# Antibody mutations against a NIPSNAP domain-containing protein

The target is a NIPSNAP domain-containing protein from Alphaproteobacteria.

Target sequence: MIIEHRTYKIKPGKLNLLMDLYEKEGMAVHKEILGNQIGYFYTEIGPLNEIVHLYGYESLDDRAKRRKKLSQNEVWQKYITKAIDLIEYQESKILLPADFSAIK

Starting antibody Fv, numbered sequentially along each chain: VH: EVQLVQSGAEVKKPGESLKISCKGSGYTFRIQLIGWVRQMPGKGLEWMGMIILNDGDAYYSEKFKVQVTISADKSISTAYLQWSSLKASDTAMYYCARRKTDDIRALYYWGQGTLVTVSS VL: DIVMTQTPLSLSVTPGQPASISCRSSQSLLDSNGKNKLHWYLQKPGQSPQLLIYEASNRASGVPDRFSGSGSGTDFTLKISRVEAEDVGVYYCMQSYTIHSTFGQGTKVEIK

A model of the two together, with the target as the first chain:
């Protein structure tokens, strides 16, 4: 399994608005299409206004297929059109679990 | 100051592949959405799609989603537009464009254009 | 897709006279924040498009005040109070209400 670690820095004052928008308009289709959301987190201490998502995929090819399907989904497109307005910065990393990791 | 510099003009034959580039320069703190716009000879502007440069998430208009691939290399601030097999109907000027602020969504910064000519 | 319809498609104007271009969308472009996601661009001969008006009525930086935009919802107008020789080119409206932006057909403005 590979792990995608996505970090989103949200515009000041917009964190709760984005999380509410996600829950109501994006979450169902996002979780269904990507198939393995490990977690959705936001910062309590440290860099404020940040959201972290973790996703598991079988491979980079699996990730590519699922994300292409997501980008073509009309419900997701409506969500992301609004969500982009609230995001200051986003990035993604692909991680491999260590042999001793509980998540492999 | 943001600038978008596109790769040079291309002359190709039908069936050939092509990858053109759009390099952003200047400093930005923001999410970088690069849009691609086609202008066929003597015609108007057409939105093709966009990419979030930061993580490579691409979104295509319905017309172009099977015709082209939009990709990015974040490490050099570059977006790409790619054809696996060019057609004569792909002859056009191609612009990249970028928003100044994401909430306004207007395309404030434009590249100089890349002329692609496909002729048999 | 949201269809953007411009009228007229061509305009021939005596220098110093006003010009008006209409843009109509197939659905409302007014978002939940009360902002019209409609923008105007000018493409001068041989140049890349340049932003003139954003969100229906706001002039972009460096745009002369003879350019003004108005309208809301589905009907929008670009006005040039006094057309100058440098205003020659093709004017486009564009919607950004959805992720699949759409341009109008363009209005070619020429000097008589």
């Amino acid at each position: 399994m590979i792990i995608e670690h996505r970090t989103y820095k949200i515009k000041p004052g917009k964190l709760n608005l984005l999380m509410d928008l996600y829950e109501k308009e994006g979450m169902a289709v996002h979780k269904e299409i990507l198939g393995n959301q490990i977690g959705y987190f936001y910062t309590e201490i440290g860099p404020l206004n940040e959201i972290v998502h973790l996703y598991g995929y079988e491979s980079l090819d699996d990730r590519a297929k699922r994300r292409k399907k997501l980008s073509q989904n009309e419900v997701w497109q409506k969500y992301i059109t609004k969500a982009i307005d609230l995001i200051e910065y986003q990035e993604s990393k692909i991680l491999l679990p260590a042999d001793f990791s509980a998540i492999k | 100051e943001v600038q978008l510099v596109q790769s040079g003009a291309e002359v190709k034959k039908p069936g050939e592949s092509l990858k053109i580039s759009c390099k952003g320069s200047g400093y930005t703190f923001r999410i970088q959405l690069i849009g691609w716009v086609r202008q066929m000879p003597g015609k108007g502007l057409e939105w093709m799609g966009m990419i979030i440069l930061n993580d490579g998430d691409a979104y295509y208009s319905e017309k172009f989603k099977v015709q082209v691939t939009i990709s990015a290399d974040k490490s050099i601030s570059t977006a790409y537009l790619q054809w696996s097999s060019l057609k004569a109907s792909d002859t056009a000027m191609y612009y990249c464009a970028r928003r100044k602020t994401d909430d306004i969504r207007a395309l404030y910064y434009w590249g100089q254009g890349t002329l692609v000519t496909v002729s048999s | 897709d949201i269809v953007m319809t411009q009228t007229p498609l061509s305009l021939s104007v005596t220098p110093g006279q006003p010009a008006s271009i209409s843009c109509r969308s197939s659905q409302s472009l007014l978002d939940s924040n009360g902002k019209n996601k409609l923008h105007w661009y000018l493409q001068k001969p041989g140049q890349s498009p340049q932003l003139l008006i954003y969100e229906a009525s706001n002039r972009a930086s460096g745009v002369p005040d003879r350019f003004s935009g108005s309208g809301s919802g589905t009907d929008f107008t670009l006005k040039i109070s006094r057309v100058e020789a440098e205003d020659v080119g093709v004017y486009y409206c564009m919607q950004s209400y959805t992720i699949h932006s759409t341009f109008g057909q363009g209005t070619k403005v020429e000097i008589k």

All structures and binding effects described here are computed predictions, with no measurements behind them.

1. Light-chain I99, in CDR-L3, rests against target Q77 and makes a backbone hydrogen bond to target T81. Would swapping the starting design for the I99L variant improve predicted binding? No, it is a lateral change, and the starting design remains the current lead. Leucine keeps the same contacts, which suggests that the site accepts a similarly sized hydrophobic side chain with different branching.

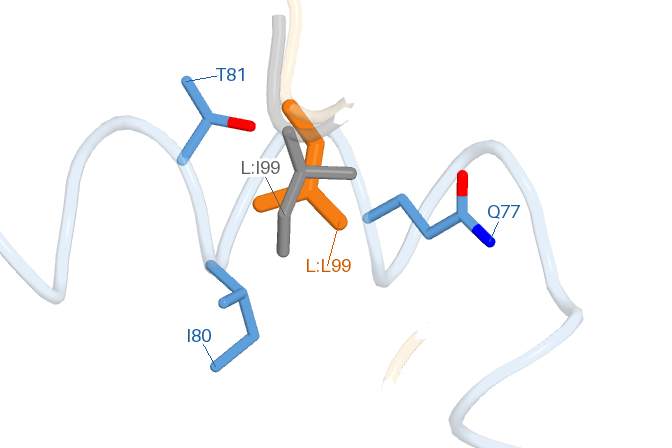
Light-chain I99L, with the old side chain in gray, the new one in orange, and target Q77, I80 and T81 in blue. Throughout, dashed lines are the polar contacts of just the one model drawn; the text counts only contacts that most of the models share.

2. Heavy-chain R30 only grazes target E88, and light-chain T98 only grazes target T81. Suppose heavy-chain R30W + light-chain T98S were introduced: what would happen to binding? It is predicted to weaken, so the pair is dropped. The candidate has no reliable bound structure, and such marginal original contacts do not explain the loss or show which mutation causes it.

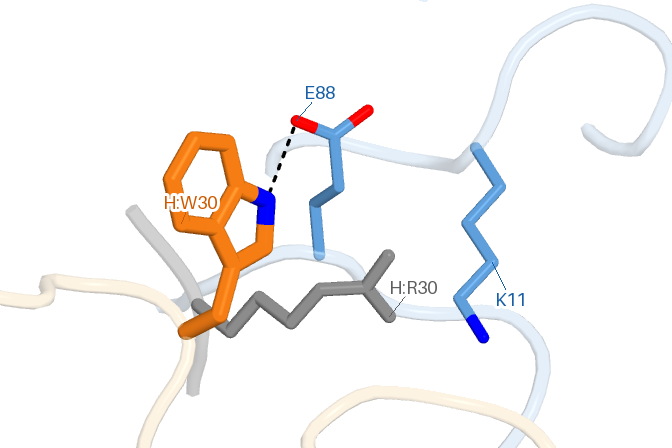
Heavy-chain R30W, shown with target K11 and E88.

3. In CDR-H2, heavy-chain D55 forms a salt bridge with target R6 and a hydrogen bond with target Q90. Heavy-chain Y59 lies against target S71 and I80 and hydrogen-bonds to target W76. What happens to predicted affinity with D55E + Y59W? It falls sharply, and the current lead stays. The complex cannot be modelled with confidence. Both replacements are larger and may crowd the interface, but their effects cannot be separated.

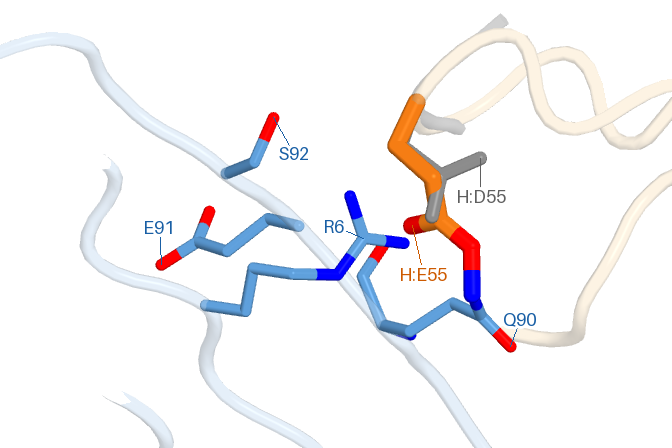
Heavy-chain D55E, shown with target R6, Q90, E91 and S92.

4. Light-chain K37, in CDR-L1, has no consistent contact with the target. Is K37R expected to enhance or reduce affinity? It is expected to enhance it, and this candidate becomes the current lead. The arginine forms a salt bridge with D85 on a target helix, although heavy-chain I52 loses its contact with target Q90. Since the charge is unchanged, the gain probably comes from arginine's longer reach and its broad guanidinium group, which pairs well with a carboxylate.

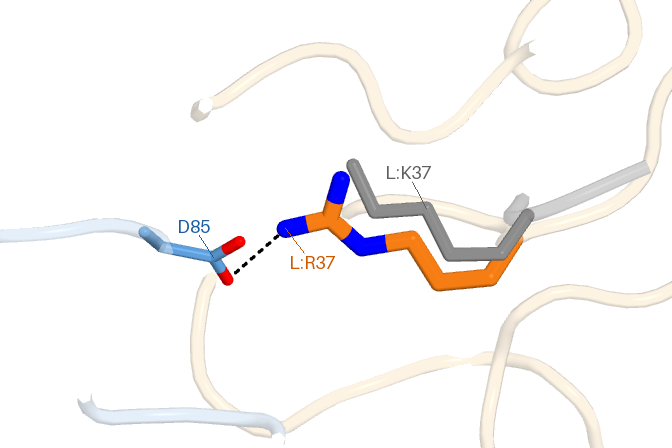
Light-chain K37R, shown with target D85.

5. Light-chain I99 still contacts target Q77 and T81. Would replacing the current lead with its I99S variant improve predicted binding? No, it is a large setback, and isoleucine stays. No dependable binding arrangement emerges. Serine could in principle keep the backbone hydrogen bond, so the contrast with leucine suggests that this position needs nonpolar bulk against the target helix.

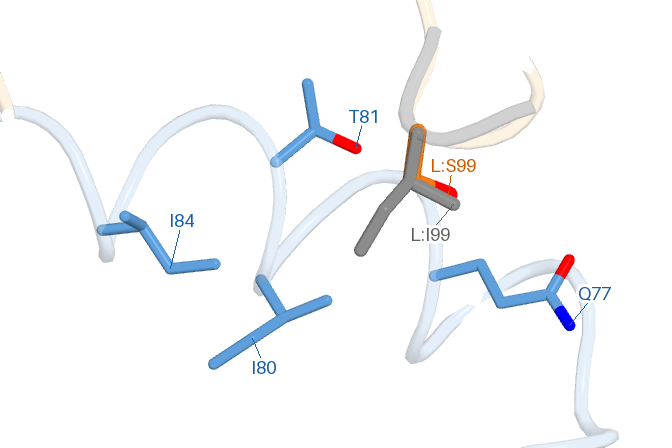
Light-chain I99S laid onto the earlier design's pose, with target Q77, I80, T81 and I84.

6. Heavy-chain D57, in CDR-H2, forms a salt bridge with target R67. Suppose D57W were introduced: how would binding respond? Little change is predicted, and the current lead is kept. Tryptophan lies against target R6, R67 and L70 and hydrogen-bonds to the R67 backbone. Heavy-chain D55 gains a backbone hydrogen bond to that same arginine, while packing is lost between heavy-chain I52 and target I84 and between light-chain H100 and target Q77. The ring's broad surface plausibly offsets the lost charge pairing and packing.

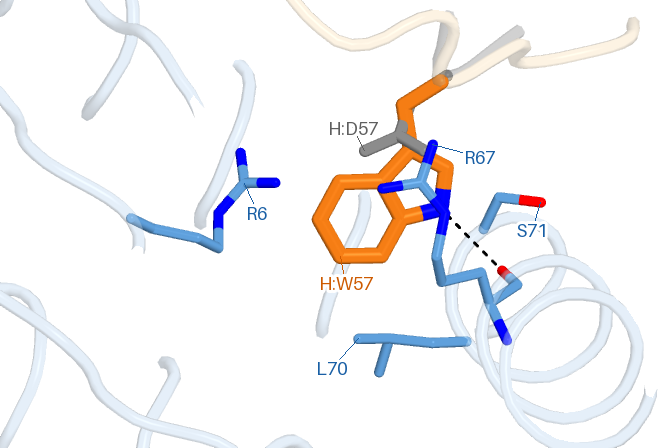
Heavy-chain D57W, shown with target R6, R67, L70 and S71.

7. Heavy-chain I31, in CDR-H1, touches target I84 and Q90 and pairs backbone to backbone with target E88, while light-chain I99 meets target Q77 and T81. What happens to modelled affinity with heavy-chain I31W + light-chain I99S? It falls steeply, and neither mutation is kept. The bound structure is uncertain. Because I99S alone already causes a large predicted loss, this candidate says little about tryptophan at heavy-chain position 31.

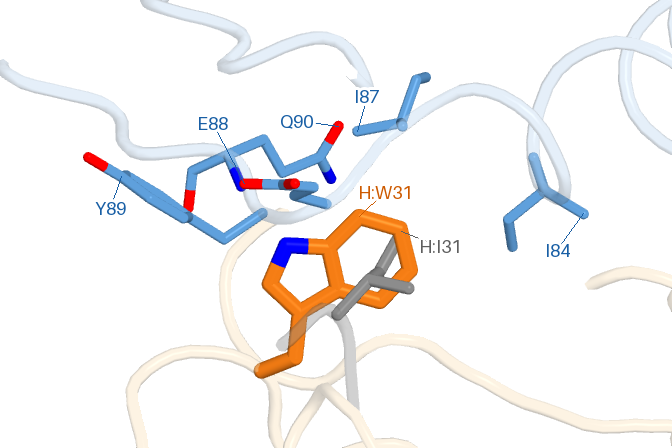
Heavy-chain I31W, shown with target I84, I87, E88, Y89 and Q90.

8. Heavy-chain Y59 sits against target S71 and I80 and hydrogen-bonds to target W76. Is Y59T expected to be affinity-enhancing or affinity-reducing? It is expected to be strongly reducing, so tyrosine stays. The antibody can no longer be placed reliably on the target. Threonine retains a hydroxyl, but it is probably too short to reach the hydrogen-bond partner or cover the helical surface as the ring does.

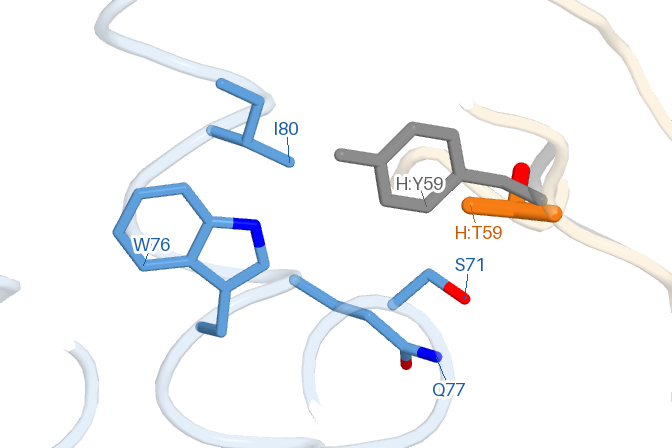
Heavy-chain Y59T laid onto the earlier design's pose, with target S71, W76, Q77 and I80.

9. Light-chain R37 makes a salt bridge with target D85. Would the R37I variant improve on the current lead's predicted binding? No, it is a major setback, and arginine is retained. There is no trustworthy model of this complex, but a short, uncharged isoleucine cannot form the salt bridge. Together with the lysine comparison, this suggests that the position needs both positive charge and reach.

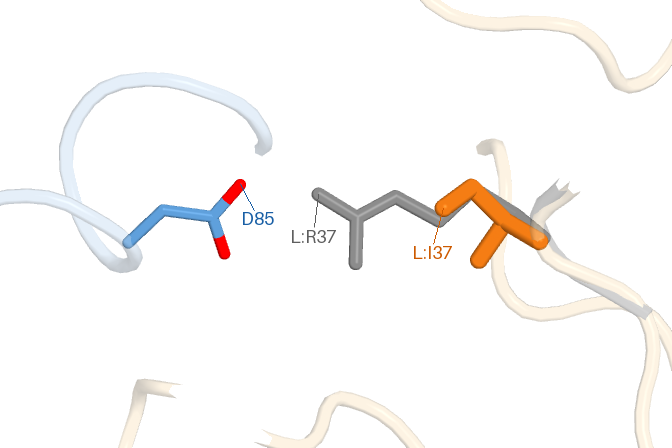
Light-chain R37I laid onto the earlier design's pose, with target D85.

10. Heavy-chain D55 pairs with the charge of target R6 and hydrogen-bonds to target Q90. If D55Y were introduced, what would happen to binding? It is predicted to weaken, and the mutation is set aside. Tyrosine makes a backbone hydrogen bond to target R6 and contacts target Y8, W76, I80 and I87. However, heavy-chain I31 and N54 lose interactions with target Q90, and heavy-chain L33 leaves target I84. Accommodating the ring appears to shift the antibody at the expense of established contacts.

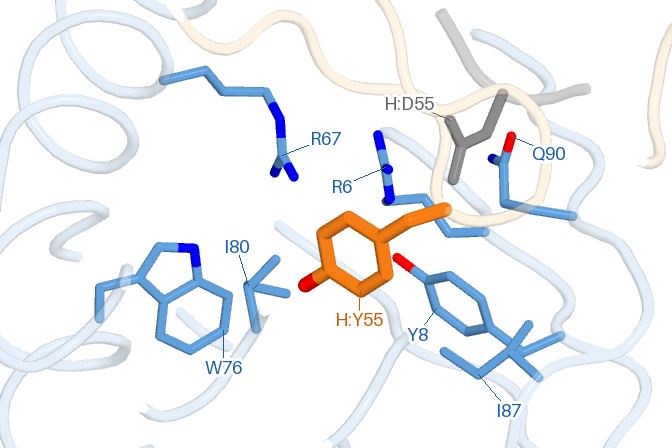
Heavy-chain D55Y, with the old binder laid onto the new pose, among target R6, Y8, W76, I80, I87 and Q90.

11. Heavy-chain L33, in CDR-H1, rests on target I84, and heavy-chain R105, in CDR-H3, forms a salt bridge with target D85. What happens to computed affinity with L33H + R105S? It drops a long way, leaving the current lead in place. No bound arrangement is predicted with confidence. Histidine brings polarity to a hydrophobic contact and serine removes a charge partner, so either or both could be responsible.

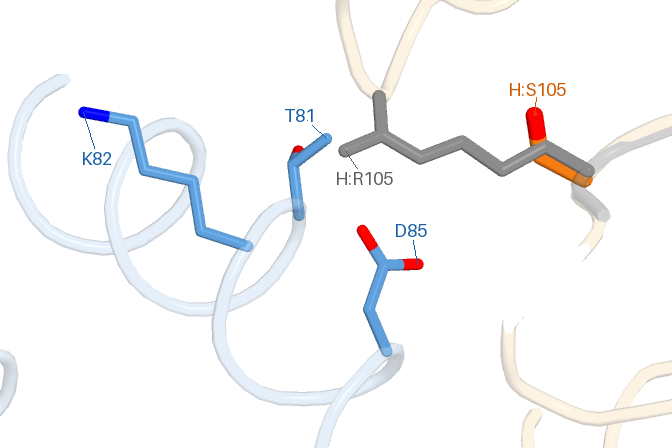
Heavy-chain R105S laid onto the earlier design's pose, with target T81, K82 and D85.

12. Heavy-chain F29, in CDR-H1, lightly brushes target E88 and Y89. Heavy-chain D102, in CDR-H3, has only faint contact with target K11, I84, D85 and I87. Is F29R + D102A expected to raise or lower affinity? It is expected to raise it, and the pair joins the current lead. The arginine lies along target Y89 and E91, forms a salt bridge with E91, and pairs its backbone with that of target Q90. The alanine settles on target I84. Elsewhere, heavy-chain D103 gains packing against target K11, heavy-chain I31 leaves target Q90, and light-chain D31 approaches the like-charged target D85. Complementing an acidic strand residue and removing a carboxylate near target D85 could both help, but neither effect is isolated.

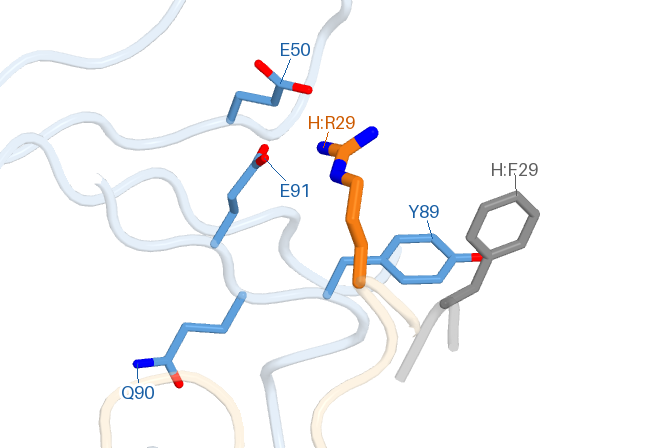
Heavy-chain F29R, with the old binder laid onto the new pose, beside target E50, Y89, Q90 and E91.

13. In CDR-H3, heavy-chain K100 makes no lasting target contact, while heavy-chain D103 touches target D85 and forms a salt bridge with target K11. Would switching to K100Q + D103G improve predicted binding? No, it is a sideways move, and the current lead stands. Glutamine also stays unengaged, and glycine hardly reaches the target. Heavy-chain D57 loses a salt bridge with target R6, but heavy-chain R99 gains one with target D85, which is no longer close to light-chain D31. These electrostatic gains and losses may roughly cancel.

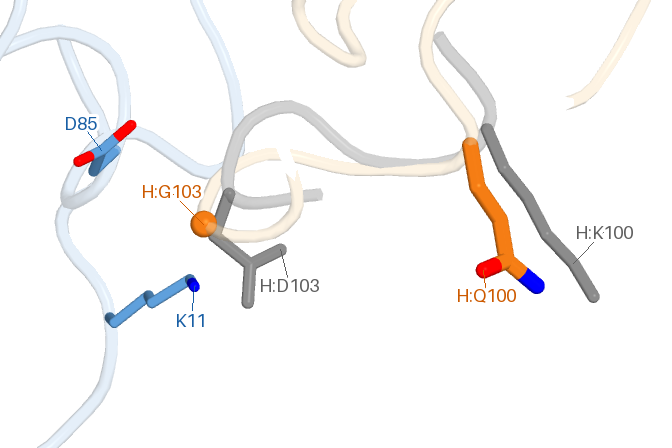
Heavy-chain K100Q + D103G, shown with target K11 and D85.

14. Heavy-chain R30 now rests on target Y89, and heavy-chain Y59 keeps its contacts with target S71, W76 and I80. Suppose R30F + Y59F were introduced: what would become of binding? It is predicted to weaken greatly, so both are discarded. The modelled complex is too uncertain to interpret. Phenylalanine lacks the hydroxyl with which tyrosine can bond to target W76, a plausible cost, although R30F may contribute too.

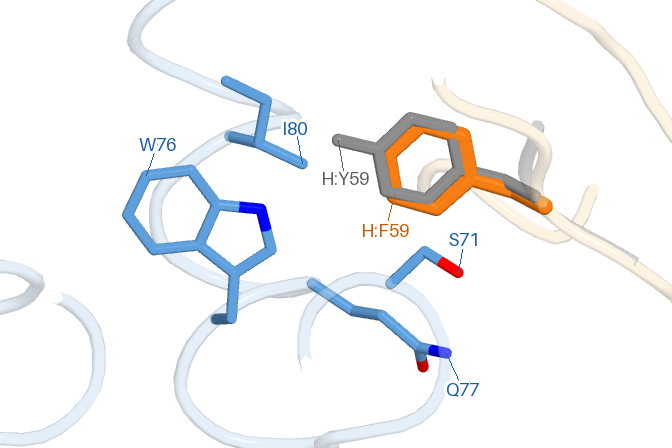
Heavy-chain Y59F laid onto the earlier design's pose, with target S71, W76, Q77 and I80.

15. Heavy-chain D55 has a salt bridge with target R6, a hydrogen bond to target Q90 and a backbone hydrogen bond to target R63. Light-chain T98, in CDR-L3, skims target T81. What happens to predicted affinity with heavy-chain D55S + light-chain T98E? It rises, and this candidate becomes the current lead. Serine only brushes target R6, R63, Q90 and S92, and glutamate remains at the fringe of target T81. Heavy-chain I31 gains packing against target E88, while light-chain H100 loses packing against target Q77. These contacts do not explain the gain, and neither mutation can be credited alone.

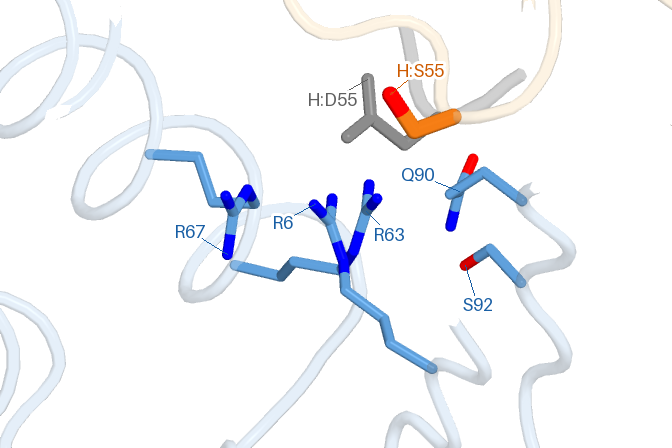
Heavy-chain D55S, shown with target R6, R63, R67, Q90 and S92.

16. Heavy-chain I52, in CDR-H2, contacts target I84, and light-chain I99 contacts target Q77 and T81. Is heavy-chain I52V + light-chain I99F expected to enhance or reduce affinity? It is expected to reduce it greatly, and the pair is not adopted. Valine scarcely reaches target I84, while phenylalanine lies against target I80, T81 and I84 and keeps the backbone hydrogen bond. Heavy-chain Y59 loses its bond to target W76, and heavy-chain D103 its packing on target K11. The larger ring may disturb its neighbours, and the shorter valine may leave a gap.

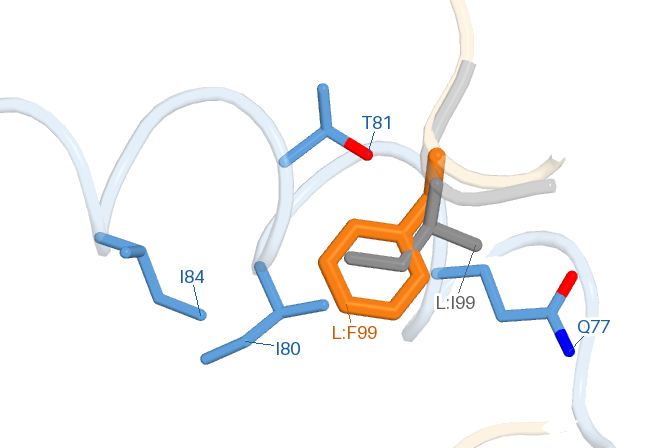
Light-chain I99F, shown with target Q77, I80, T81 and I84.

17. Heavy-chain L33 lies against target I84, and light-chain I99 against target Q77, with its backbone bond to target T81. Would exchanging the current lead for heavy-chain L33W + light-chain I99T improve predicted binding? No, it is a severe setback, and neither mutation is carried forward. No convincing bound structure results. Tryptophan may be too bulky, and threonine may share serine's shortage of nonpolar surface, but their contributions are unresolved.

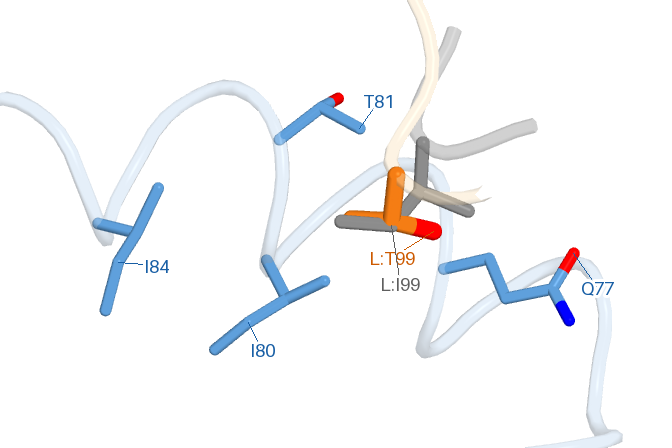
Light-chain I99T, shown with target Q77, I80, T81 and I84.

The best design overall is candidate 15, carrying heavy-chain F29R + D55S + D102A and light-chain K37R + T98E. It is predicted to bind far better than the starting design, with a confidently modelled interface.

Final sequence: VH: EVQLVQSGAEVKKPGESLKISCKGSGYTRRIQLIGWVRQMPGKGLEWMGMIILNSGDAYYSEKFKVQVTISADKSISTAYLQWSSLKASDTAMYYCARRKTADIRALYYWGQGTLVTVSS VL: DIVMTQTPLSLSVTPGQPASISCRSSQSLLDSNGKNRLHWYLQKPGQSPQLLIYEASNRASGVPDRFSGSGSGTDFTLKISRVEAEDVGVYYCMQSYEIHSTFGQGTKVEIK

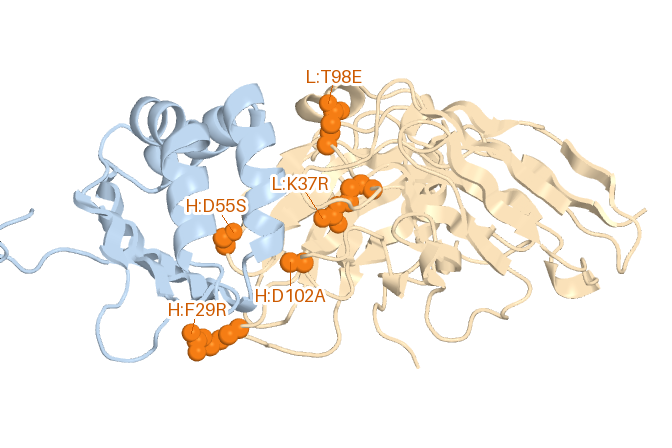
The whole final complex, with the target in pale blue, the binder in pale orange, and side chains that differ from the start as orange spheres.

The predictions favor positive charge facing the target's acidic residues: light-chain R37 and heavy-chain R105 at target D85, and heavy-chain R29 at target E91. Only light-chain R37 is tested in isolation, and it outperforms both lysine and isoleucine. Heavy-chain R29, I31 and N54 also hydrogen-bond to the target's strand backbone at E88 and Q90.

Along the target helices, the models favor tyrosine at heavy-chain 59, isoleucine or leucine at light-chain 99, and compact nonpolar side chains around target I84, supplied by heavy-chain L33, I52 and A102. The binder's acidic contacts look more negotiable: heavy-chain D57 tolerates tryptophan, and heavy-chain D55 and D103 can give way to small neutral residues, at least alongside their partner mutations.

The predictions argue against removing the ring at heavy-chain 59, putting a small polar residue at light-chain 99, or giving up arginine at light-chain 37. They also discourage aromatic bulk that gains contacts by displacing existing ones, as tyrosine appears to do at heavy-chain 55.